# Nanobody replacements at a helix-and-loop site on uridine kinase

## The target and its site

The target is uridine kinase from Bacillaceae, an enzyme that phosphorylates uridine. The site is formed by several helices and neighbouring loops, and it mixes aromatic and aliphatic side chains with acidic ones. The binder is a nanobody (VHH) of 125 residues. All structures here are computed, and every statement about binding is a prediction drawn from a modelled interface rather than a measurement.

Target sequence: MDNKVIVIGAVAGGGKTTITNHLVNCFTNAKALYFDDYDFDGPNDIISWVNNGADYNDWDLQPLLADVNVLKDRYRFIIVDYPFAYQNKQLSPLIDLAVFIDTPLDIALARRILRDDQNKLTEQIFTDLGHYLDAGRDGYTQMLKCIKPNSDVVINGCQSVKAITDEIIMHMMRSNVDHC

Starting nanobody: QVQLVESGGGVVQPGRSLRLSCAASGSNYVILLMGWYRQAPGKQRELVASILTSNGITNYADSVKGRFTISRDNSKNTMYLQMNSLKPEDTAVYYCYANAINRALYLFGTSDAYWGQGTQVTVSS

Backbone model:
Amino acid sequence: MDNKVIVIGAVAGGGKTTITNHLVNCFTNAKALYFDDYDFDGPNDIISWVNNGADYNDWDLQPLLADVNVLKDRYRFIIVDYPFAYQNKQLSPLIDLAVFIDTPLDIALARRILRDDQNKLTEQIFTDLGHYLDAGRDGYTQMLKCIKPNSDVVINGCQSVKAITDEIIMHMMRSNVDHC
Amino acid sequence: QVQLVESGGGVVQPGRSLRLSCAASGSNYVILLMGWYRQAPGKQRELVASILTSNGITNYADSVKGRFTISRDNSKNTMYLQMNSLKPEDTAVYYCYANAINRALYLFGTSDAYWGQGTQVTVSS
């Protein structure tokens, strides 16, 4: 079976989960996986890991990799909500298309708060904003610097869900597979 | 998962003191904030005090300012609530509370809320 593994990246609030869900629903032969559903083995001291360059290869993604390999026997499209594009050596060889949804950080932050604040205590919202200022914004800036350029396709995240997904489908349906 | 275990509750006379402790444990998480909520019979759960793990900034409910002090041992995921000059209106179940983020999502994610089982504080003559 000719299958493709498509990874969808964005900063938090940038649309990657919404787009992943919409894409899966466009096909009867697609299945989605979500990075956030896993507990990965990796560095114990996170502050030290961040300060030493936040190397994404320090995380063992085997649980996600195993699920991708199982689904490749059953589905034409495996769509993964996934932040690293080609930067992690375990998953990189399985990726056929890396898409980055390019949403400005201020819009992504506002979307995240408006979407998430319905079910959060005020303390959670303020804690998450504080974390954003202490670490998260720098992480997203690094993602824009290193992950976005490492992606095959960069799509404007300010478009409608339909416009973004139609553009992704166009790339998913290309017959040739680039060799790196 | 983060697990939170409270200790130090009890029955005391007005004007006396208690010290609550909360130990946080768990793998694959980073604690961003720890705090105490309380719930009196027939009332909503309310914030008492909180402390940010990154810089130690504290927040207190107006009703406890000057009487209660929150602190944290930076080398442990353990926090304390020193409750001085206790009043009958301080009677409640006190819940340890934490916001924590999955380690792999530290740069990209948001926190989840975690709660202890609660410890009873009763202030009565």
């Amino acid at each position: 079976m000719d299958n493709k593994v498509i990874v969808i990246g964005a900063v938090a609030g940038g649309g990657k989960t919404t787009i992943t869900n919409h894409l899966v629903n466009c096909f009867t032969n697609a299945k989605a996986l979500y990075f956030d559903d896993y507990d990965f083995d990796g560095p114990n001291d996170i502050i030290s890991w961040v300060n030493n360059g936040a190397d994404y290869n320090d995380w063992d993604l085997q649980p996600l990799l195993a699920d991708v390999n199982v689904l490749k026997d059953r589905y034409r499209f495996i769509i993964v909500d996934y932040p690293f594009a080609y930067q992690n050596k375990q998953l990189s060889p399985l990726i056929d298309l890396a898409v980055f949804i390019d949403t400005p950080l201020d819009i992504a932050l506002a979307r995240r708060i408006l979407r998430d604040d319905q079910n959060k205590l005020t303390e959670q919202i303020f804690t998450d904003l504080g974390h954003y200022l202490d670490a998260g914004r720098d992480g997203y800036t690094q993602m824009l610097k290193c992950i976005k350029p490492n992606s095959d396709v960069v799509i404007n995240g300010c478009q409608s869900v339909k416009a973004i997904t139609d553009e992704i489908i166009m790339h998913m349906m290309r017959s040739n597979v680039d060799h790196c | 998962q983060v697990q939170l275990v409270e200790s130090g509750g009890g029955v005391v006379q007005p004007g006396r003191s208690l010290r609550l402790s909360c130990a946080a444990s768990g793998s694959n998480y980073v604690i961003l904030l720890m705090g105490w909520y309380r719930q009196a019979p027939g009332k909503q759960r309310e914030l008492v005090a909180s402390i940010l793990t990154s810089n130690g900034i504290t927040n207190y409910a107006d009703s406890v300012k000057g009487r209660f002090t929150i602190s944290r041992d930076n080398s442990k995921n353990t926090m304390y609530l020193q409750m001085n000059s206790l009043k009958p209106e301080d009677t409640a179940v006190y819940y340890c509370y934490a916001n924590a983020i999955n380690r792999a999502l530290y740069l990209f994610g948001t926190s989840d809320a975690y709660w202890g089982q609660g410890t009873q504080v009763t202030v009565s003559s």

Numbering runs sequentially along each chain and follows no antibody scheme. The starting design meets the target mainly through CDR3, with additions from CDR1 and the framework. Each step makes replacements in the running best, initially the starting design, and is compared with it.

## CDR3 and the surrounding binder surface

Step 1 makes L33D/Y106L. Binder L33, in CDR1, grazes target E123 and T127. Binder Y106, in CDR3, lies against target I46, I47, V50, H131 and A135, and its backbone hydrogen-bonds to H131. The variant ranks far worse and is dropped. It has no reliable modelled pose, so its contacts cannot be read. Leucine may underfill the space of the ring, and aspartate may be repelled by target E123, but the two effects cannot be separated.

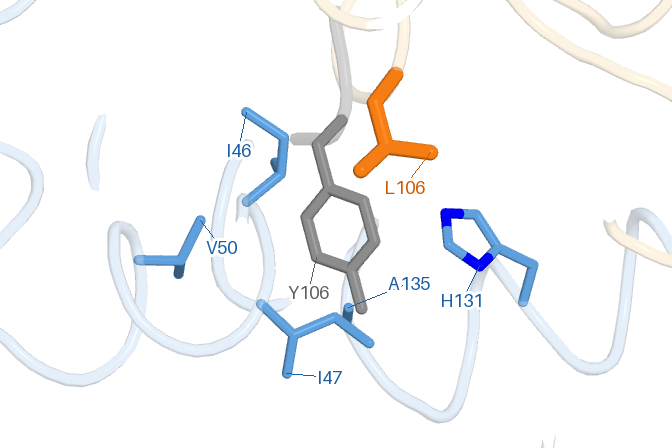
Y106L beside target I46, I47, V50, H131 and A135, with the old side chain in gray, the new one in orange and target residues in blue. Dashes in these pictures mark polar contacts in a single prediction; the description keeps to bonds found in a majority of the models.

Step 2 combines N59K/S111Y. Binder N59, in CDR2, only brushes target E123, while binder S111 hydrogen-bonds to target D128 through both backbone and side chain. The pair is predicted to diminish binding greatly and is not kept. Its placement on the target is uncertain. A tyrosine probably cannot reproduce the short reach of the serine hydroxyl to the carboxylate, although the lysine may share the blame.

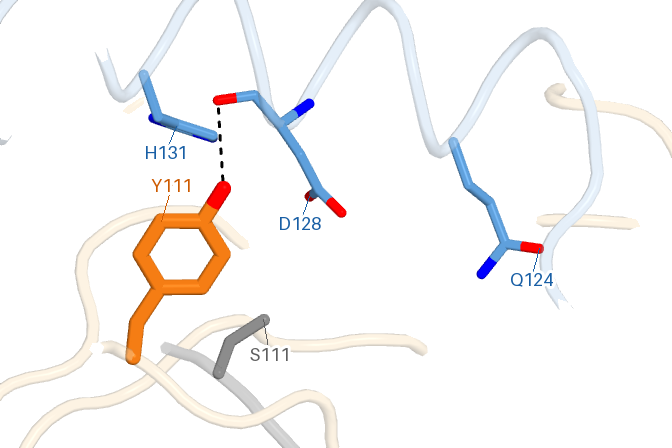
S111Y with target Q124, D128 and H131.

Step 3 is I101V, shortening a CDR3 residue that lightly touches target H131. It comes out behind in the prediction, so isoleucine stays. Binder V101 has no consistent target contact. So small a loss hardly explains the result; the extra methyl group may help support the loop itself.

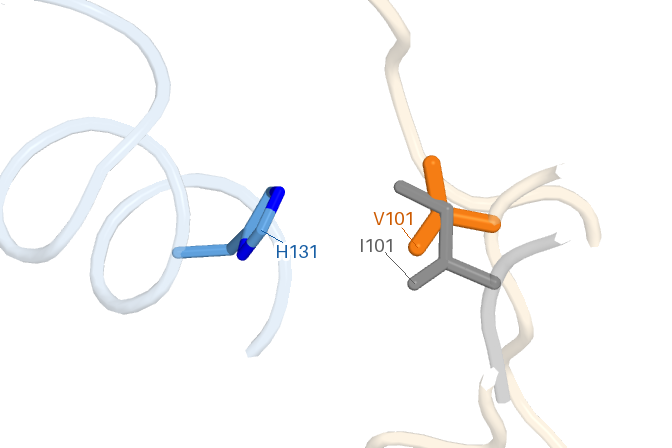
I101V next to target H131.

In step 4, N59Y/F108A, the marginal contact of binder N59 with target E123 is changed along with an extensive one. Binder F108 rests against target Y56, F84, G139, Y140 and M143, with a backbone hydrogen bond to Y140. The variant ranks about the same, and the running best stands. Binder Y59 makes no lasting contact, while A108 meets target P83 and F84. The backbone of binder G109 now bonds to target Y140, and binder D112 comes near the like charge of target D36. The loop appears to rearrange in a way that may offset the missing ring.

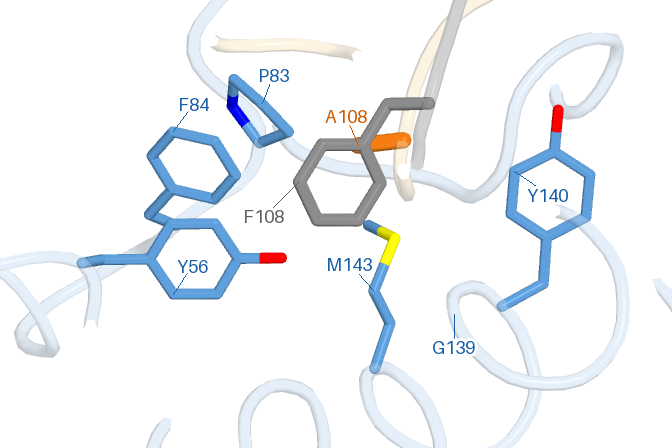
F108A among target Y56, P83, F84, G139, Y140 and M143.

Step 5 tests L52T/Y106R. Binder L52, in CDR2, has no regular target partner, and Y106 occupies the patch around target I46, V50 and H131. The variant is predicted to bind far more weakly and is discarded. No dependable pose emerges. Burying a charged guanidinium group on this largely nonpolar patch would plausibly be costly, though the threonine is not tested separately.

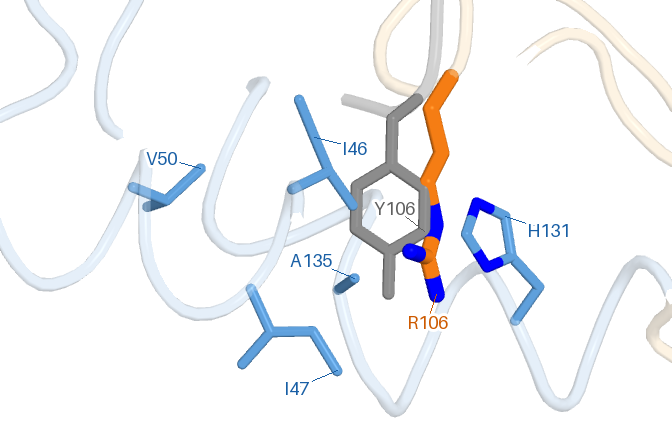
Y106R with target I46, I47, V50, H131 and A135.

Step 6, L105Y, enlarges a CDR3 residue that sits against target F35 and D36. It ranks worse, and leucine is retained. The tyrosine keeps both partners and reaches target P83, but neighbouring contacts shift. Binder Y106 leaves target V50, binder N99 no longer rests on target T127, and the backbone of binder S111 bonds to target K120 in place of D128. The ring seems to be accommodated at the expense of the rest of the loop.

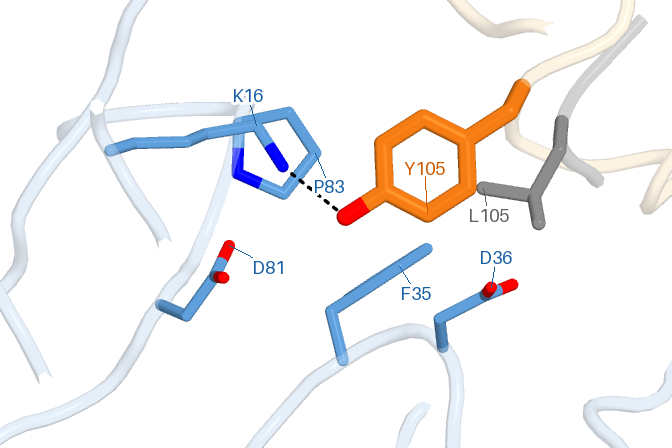
L105Y near target K16, F35, D36, D81 and P83.

## CDR1 and the tip of CDR3

Step 7 introduces V30N in CDR1, where the valine contacts target I46. This single replacement comes out far behind in the prediction and is set aside. The model cannot place the variant with confidence. A polar amide is probably a poor partner for isoleucine, and the valine may also help shape CDR1.

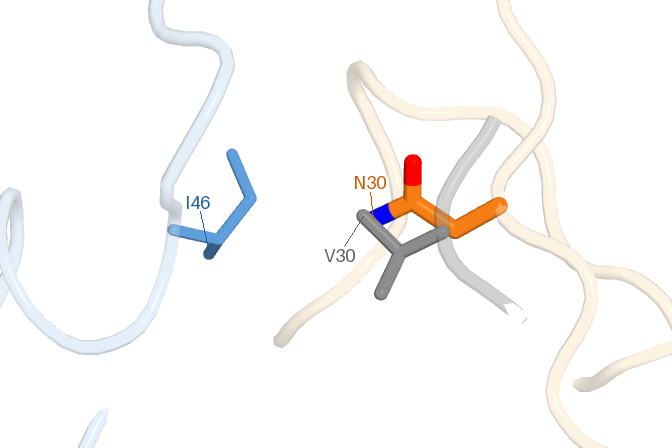
V30N beside target I46.

Step 8 makes L32M/Y106M. Binder L32 lies on target T127 and H131, and binder Y106 also meets H131, along with the nearby aliphatic residues. The pair ranks far worse, yields no trustworthy pose and is not carried forward. Methionine is nonpolar but flexible, so shape may matter here as well as hydrophobicity. Leucine, arginine and methionine at binder position 106 all accompany large losses, which suggests a need for the ring, although each comes with a second replacement.

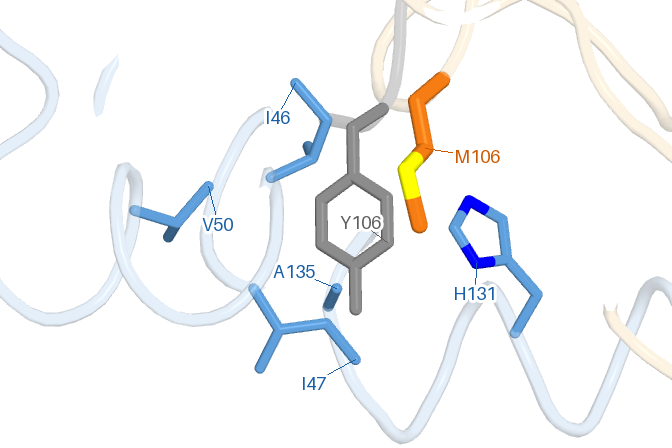
Y106M with target I46, I47, V50, H131 and A135.

Step 9 pairs N28Y/F108P. Binder N28, in CDR1, skims target D39 and F40, while F108 sits among target Y56, F84 and Y140. Predicted binding is much weaker, and the running best is unchanged. The variant's pose is unresolved. Since alanine is tolerated at position 108 in step 4, loss of the ring is an unlikely full explanation. Proline restricts the backbone and has no amide hydrogen to donate, and the new tyrosine could also contribute.

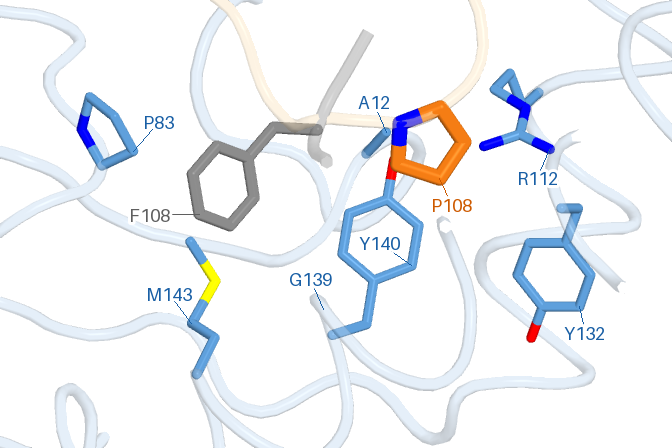
F108P, with the variant overlaid on the earlier design's pose, near target P83, R112, G139, Y140 and M143.

Step 10 is N28R/L107F. Binder N28 has only its light contact with target D39 and F40, and binder L107 touches target V50, A135 and G139. The variant ranks better and becomes the running best. Binder R28 lies along target D39 and forms a salt bridge with it. Binder F107 keeps the leucine's partners and adds target W49 and A54. Nearby, binder R103 gains a hydrogen bond to target N44, while Y106 loses target I47. Charge pairing and fuller nonpolar packing are both plausible causes, and neither is isolated.

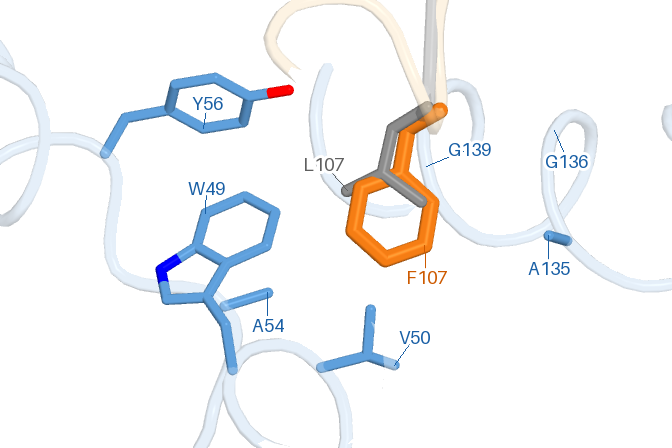
L107F among target W49, V50, A54, Y56, A135, G136 and G139.

## The target's aromatic surfaces

Step 11, A104S, adds a hydroxyl to a CDR3 residue that rests on target W59. It is predicted to bind far more weakly, so the step 10 design remains the running best. The serine makes only glancing contact with target F35, Y38, F40 and W59. Binder V30 loses target I46, Y106 loses target V50, and N99 loses a hydrogen bond to target T127. New contacts, including binder F107 with target I46 and T110 with target K120, apparently do not compensate. A small polar group probably suits these aromatic surroundings poorly.

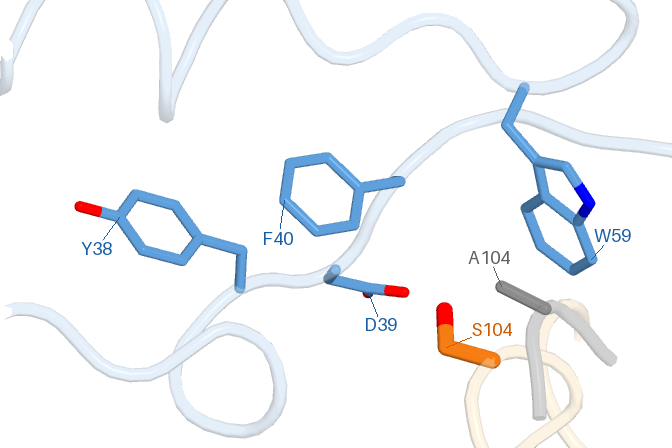
A104S with target Y38, D39, F40 and W59.

Step 12 makes N102K/A104F. Binder N102 is in faint contact with target D39, and A104 lies on target W59. The pair is predicted to boost binding and is adopted as the running best. Binder K102 hydrogen-bonds to the backbone of target D36 and Y38. Binder F104 spreads across target F35, Y38, D39, F40 and W59, and its backbone bonds to target Y56. Binder R103 also settles against target N44. The phenyl ring likely fills aromatic space that alanine leaves open, but this step cannot divide the credit.

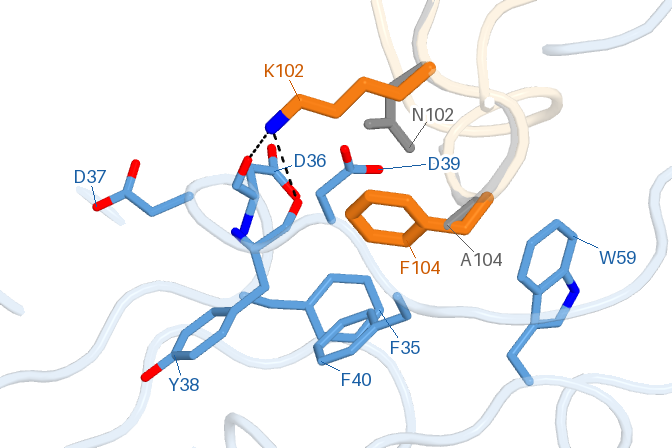
A104F and N102K with target F35, D36, D37, Y38, D39, F40 and W59.

Step 13, F108G, removes the side chain that now contacts target Y56, F84, G139 and Y140. The variant comes out behind in the prediction and is dropped. Glycine preserves the backbone hydrogen bond to target Y140 but none of the packing, and binder T110 no longer rests on target D128. Alanine, in the different background of step 4, retains some packing. Glycine may therefore cost more by offering no side chain and loosening the loop.

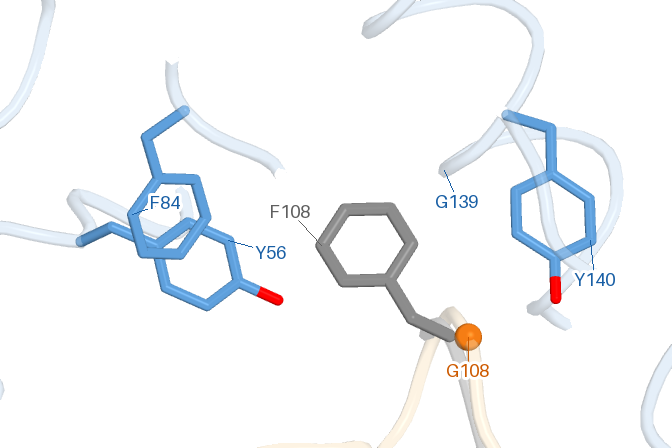
F108G with target Y56, F84, G139 and Y140.

## The helix around target E123

Step 14 is N99F. Binder N99, near the base of CDR3, contacts target Q124 and T127 and hydrogen-bonds to the latter. The variant is predicted to bind more tightly and takes over as the running best. The ring gives up that bond but covers target L121, E123, Q124 and T127. Binder Y37 and Y97 lose contact with target L121, while hydrogen bonds appear from binder Y97, T110 and S111 to target E123, K120 and Q124, respectively. The gain belongs to this one replacement, probably because the ring covers the leucine and the carbon portions of the polar side chains while helping to position its neighbours.

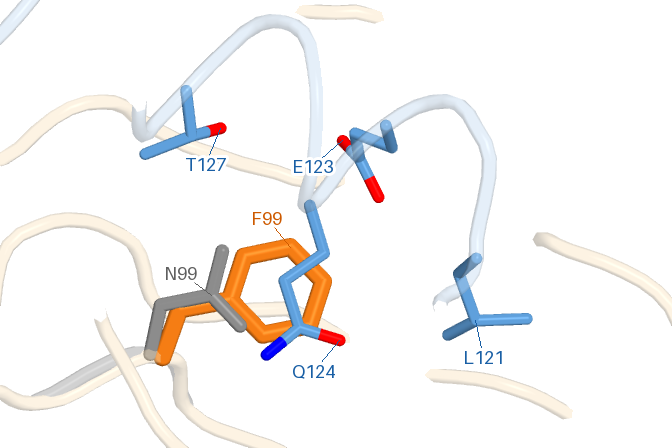
N99F against target L121, E123, Q124 and T127.

Step 15 tries N59L, at the CDR2 position that brushes target E123. The ranking is essentially unchanged, and asparagine stays. Leucine touches the same residue just as lightly, suggesting that this position lies too far toward the edge to contribute much.

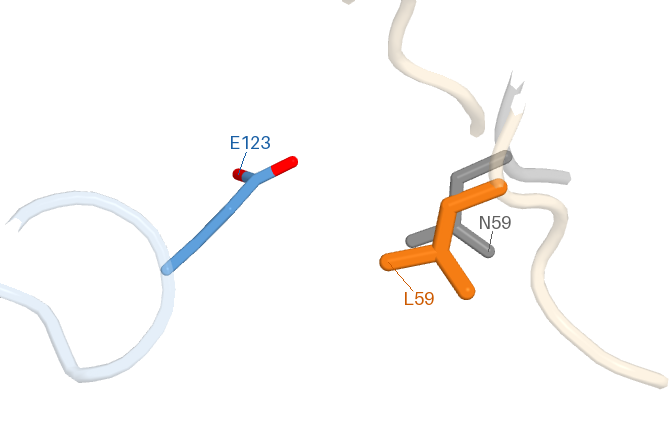
N59L near target E123.

## The loop around target Y38

Step 16, K102L, replaces the binder lysine that hydrogen-bonds to the backbone of target D36 and Y38. The variant comes out level in the prediction, and the running best keeps its lysine. Leucine only grazes target Y38 and D39. The lost bonds thus seem to add little net benefit, perhaps because water competes for them. This points indirectly to binder F104 as the larger contributor in step 12.

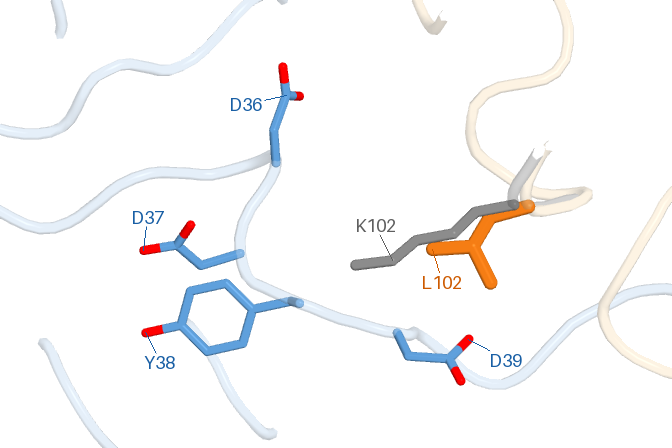
K102L with target D36, D37, Y38 and D39.

Step 17 combines F104S/G109L. Binder F104 covers the cluster of target F35, Y38, F40 and W59, whereas G109 has no persistent target contact. The pair ranks worse and is not kept. Binder S104 is left with a hydrogen bond to the backbone of target Y38. Binder L109 meets target Y132 and bonds through its backbone to target R112. Binder F107 exchanges target A54 and Y56 for Y140, and Y106 loses target V50. Lost aromatic packing is a likely cause, consistent with step 11, though the leucine may also displace the loop.

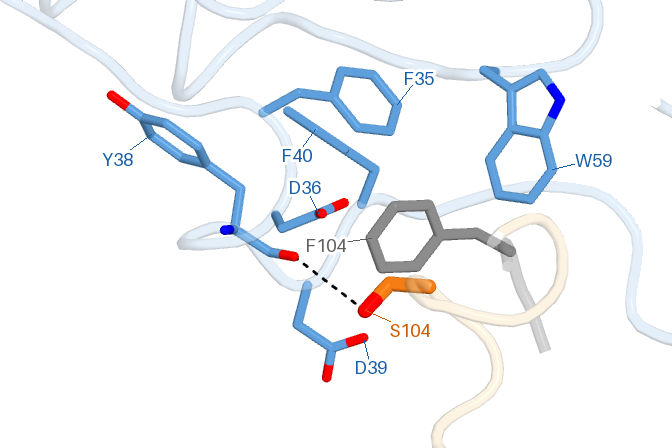
F104S with target F35, D36, Y38, D39, F40 and W59.

Step 18 makes Y97N/K102W. Binder Y97 hydrogen-bonds to target E123, and K102 to the backbone of target D36 and Y38. The variant is predicted to bind more weakly and is set aside. Binder N97 no longer holds a target contact, although binder L47 now meets target E123. Binder W102 lies against target Y38 and D39, while binder R28 loses its bond to the target D39 backbone and F104 its bond to target Y56. Because leucine is tolerated at position 102, crowding by tryptophan or loss of the tyrosine is a likelier cause than removal of the lysine.

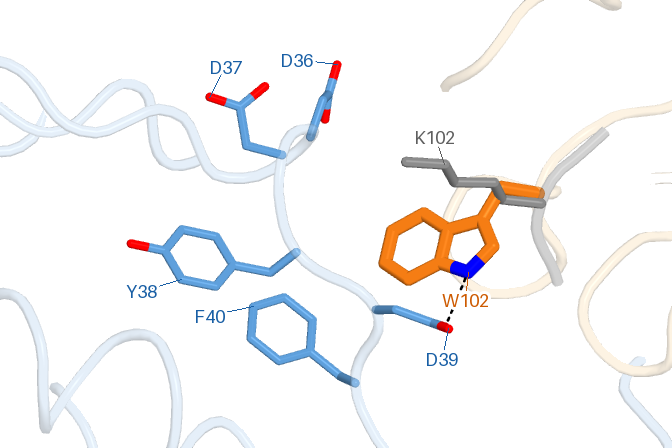
K102W with target D36, D37, Y38, D39 and F40.

## The overall interface

The best design is that of step 14, carrying N28R/N99F/N102K/A104F/L107F. It ranks far better than the starting design, and its interface is predicted with confidence.

Final nanobody: QVQLVESGGGVVQPGRSLRLSCAASGSRYVILLMGWYRQAPGKQRELVASILTSNGITNYADSVKGRFTISRDNSKNTMYLQMNSLKPEDTAVYYCYAFAIKRFLYFFGTSDAYWGQGTQVTVSS

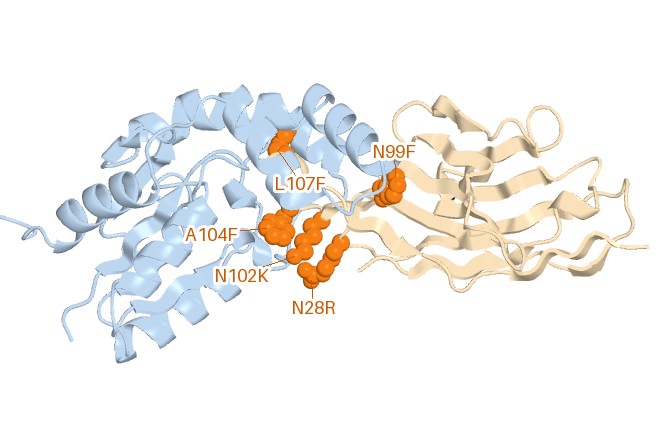
The whole final complex, with the target in pale blue, the binder in pale orange and side chains that differ from the start as orange spheres.

The predictions favor a CDR3 rich in aromatic rings, each matched to its own surface. Binder F104 fills the cluster around target F35, Y38, F40 and W59. Binder Y106 and F107 cover the helical surface around target V50 and A135, and F108 reaches target Y56, F84 and Y140, though alanine can be tolerated there. Binder F99, the one gain traced to a single replacement, spans the target surface from L121 to T127. Aliphatic residues are favored at binder V30, I101 and L105.

Around this core, the favored design pairs binder R28 with target D39 and D41, S111 with target Q124 and D128, and Y97 with target E123, although none is tested alone. Binder positions 59 and 102 accept leucine with little predicted effect.

The predictions argue against small polar residues at binder positions 30 and 104, tyrosine at 105, valine at 101 and glycine at 108. On the weaker evidence of paired replacements, they also disfavor removing the ring at 106, adding bulk at 111 and placing proline at 108.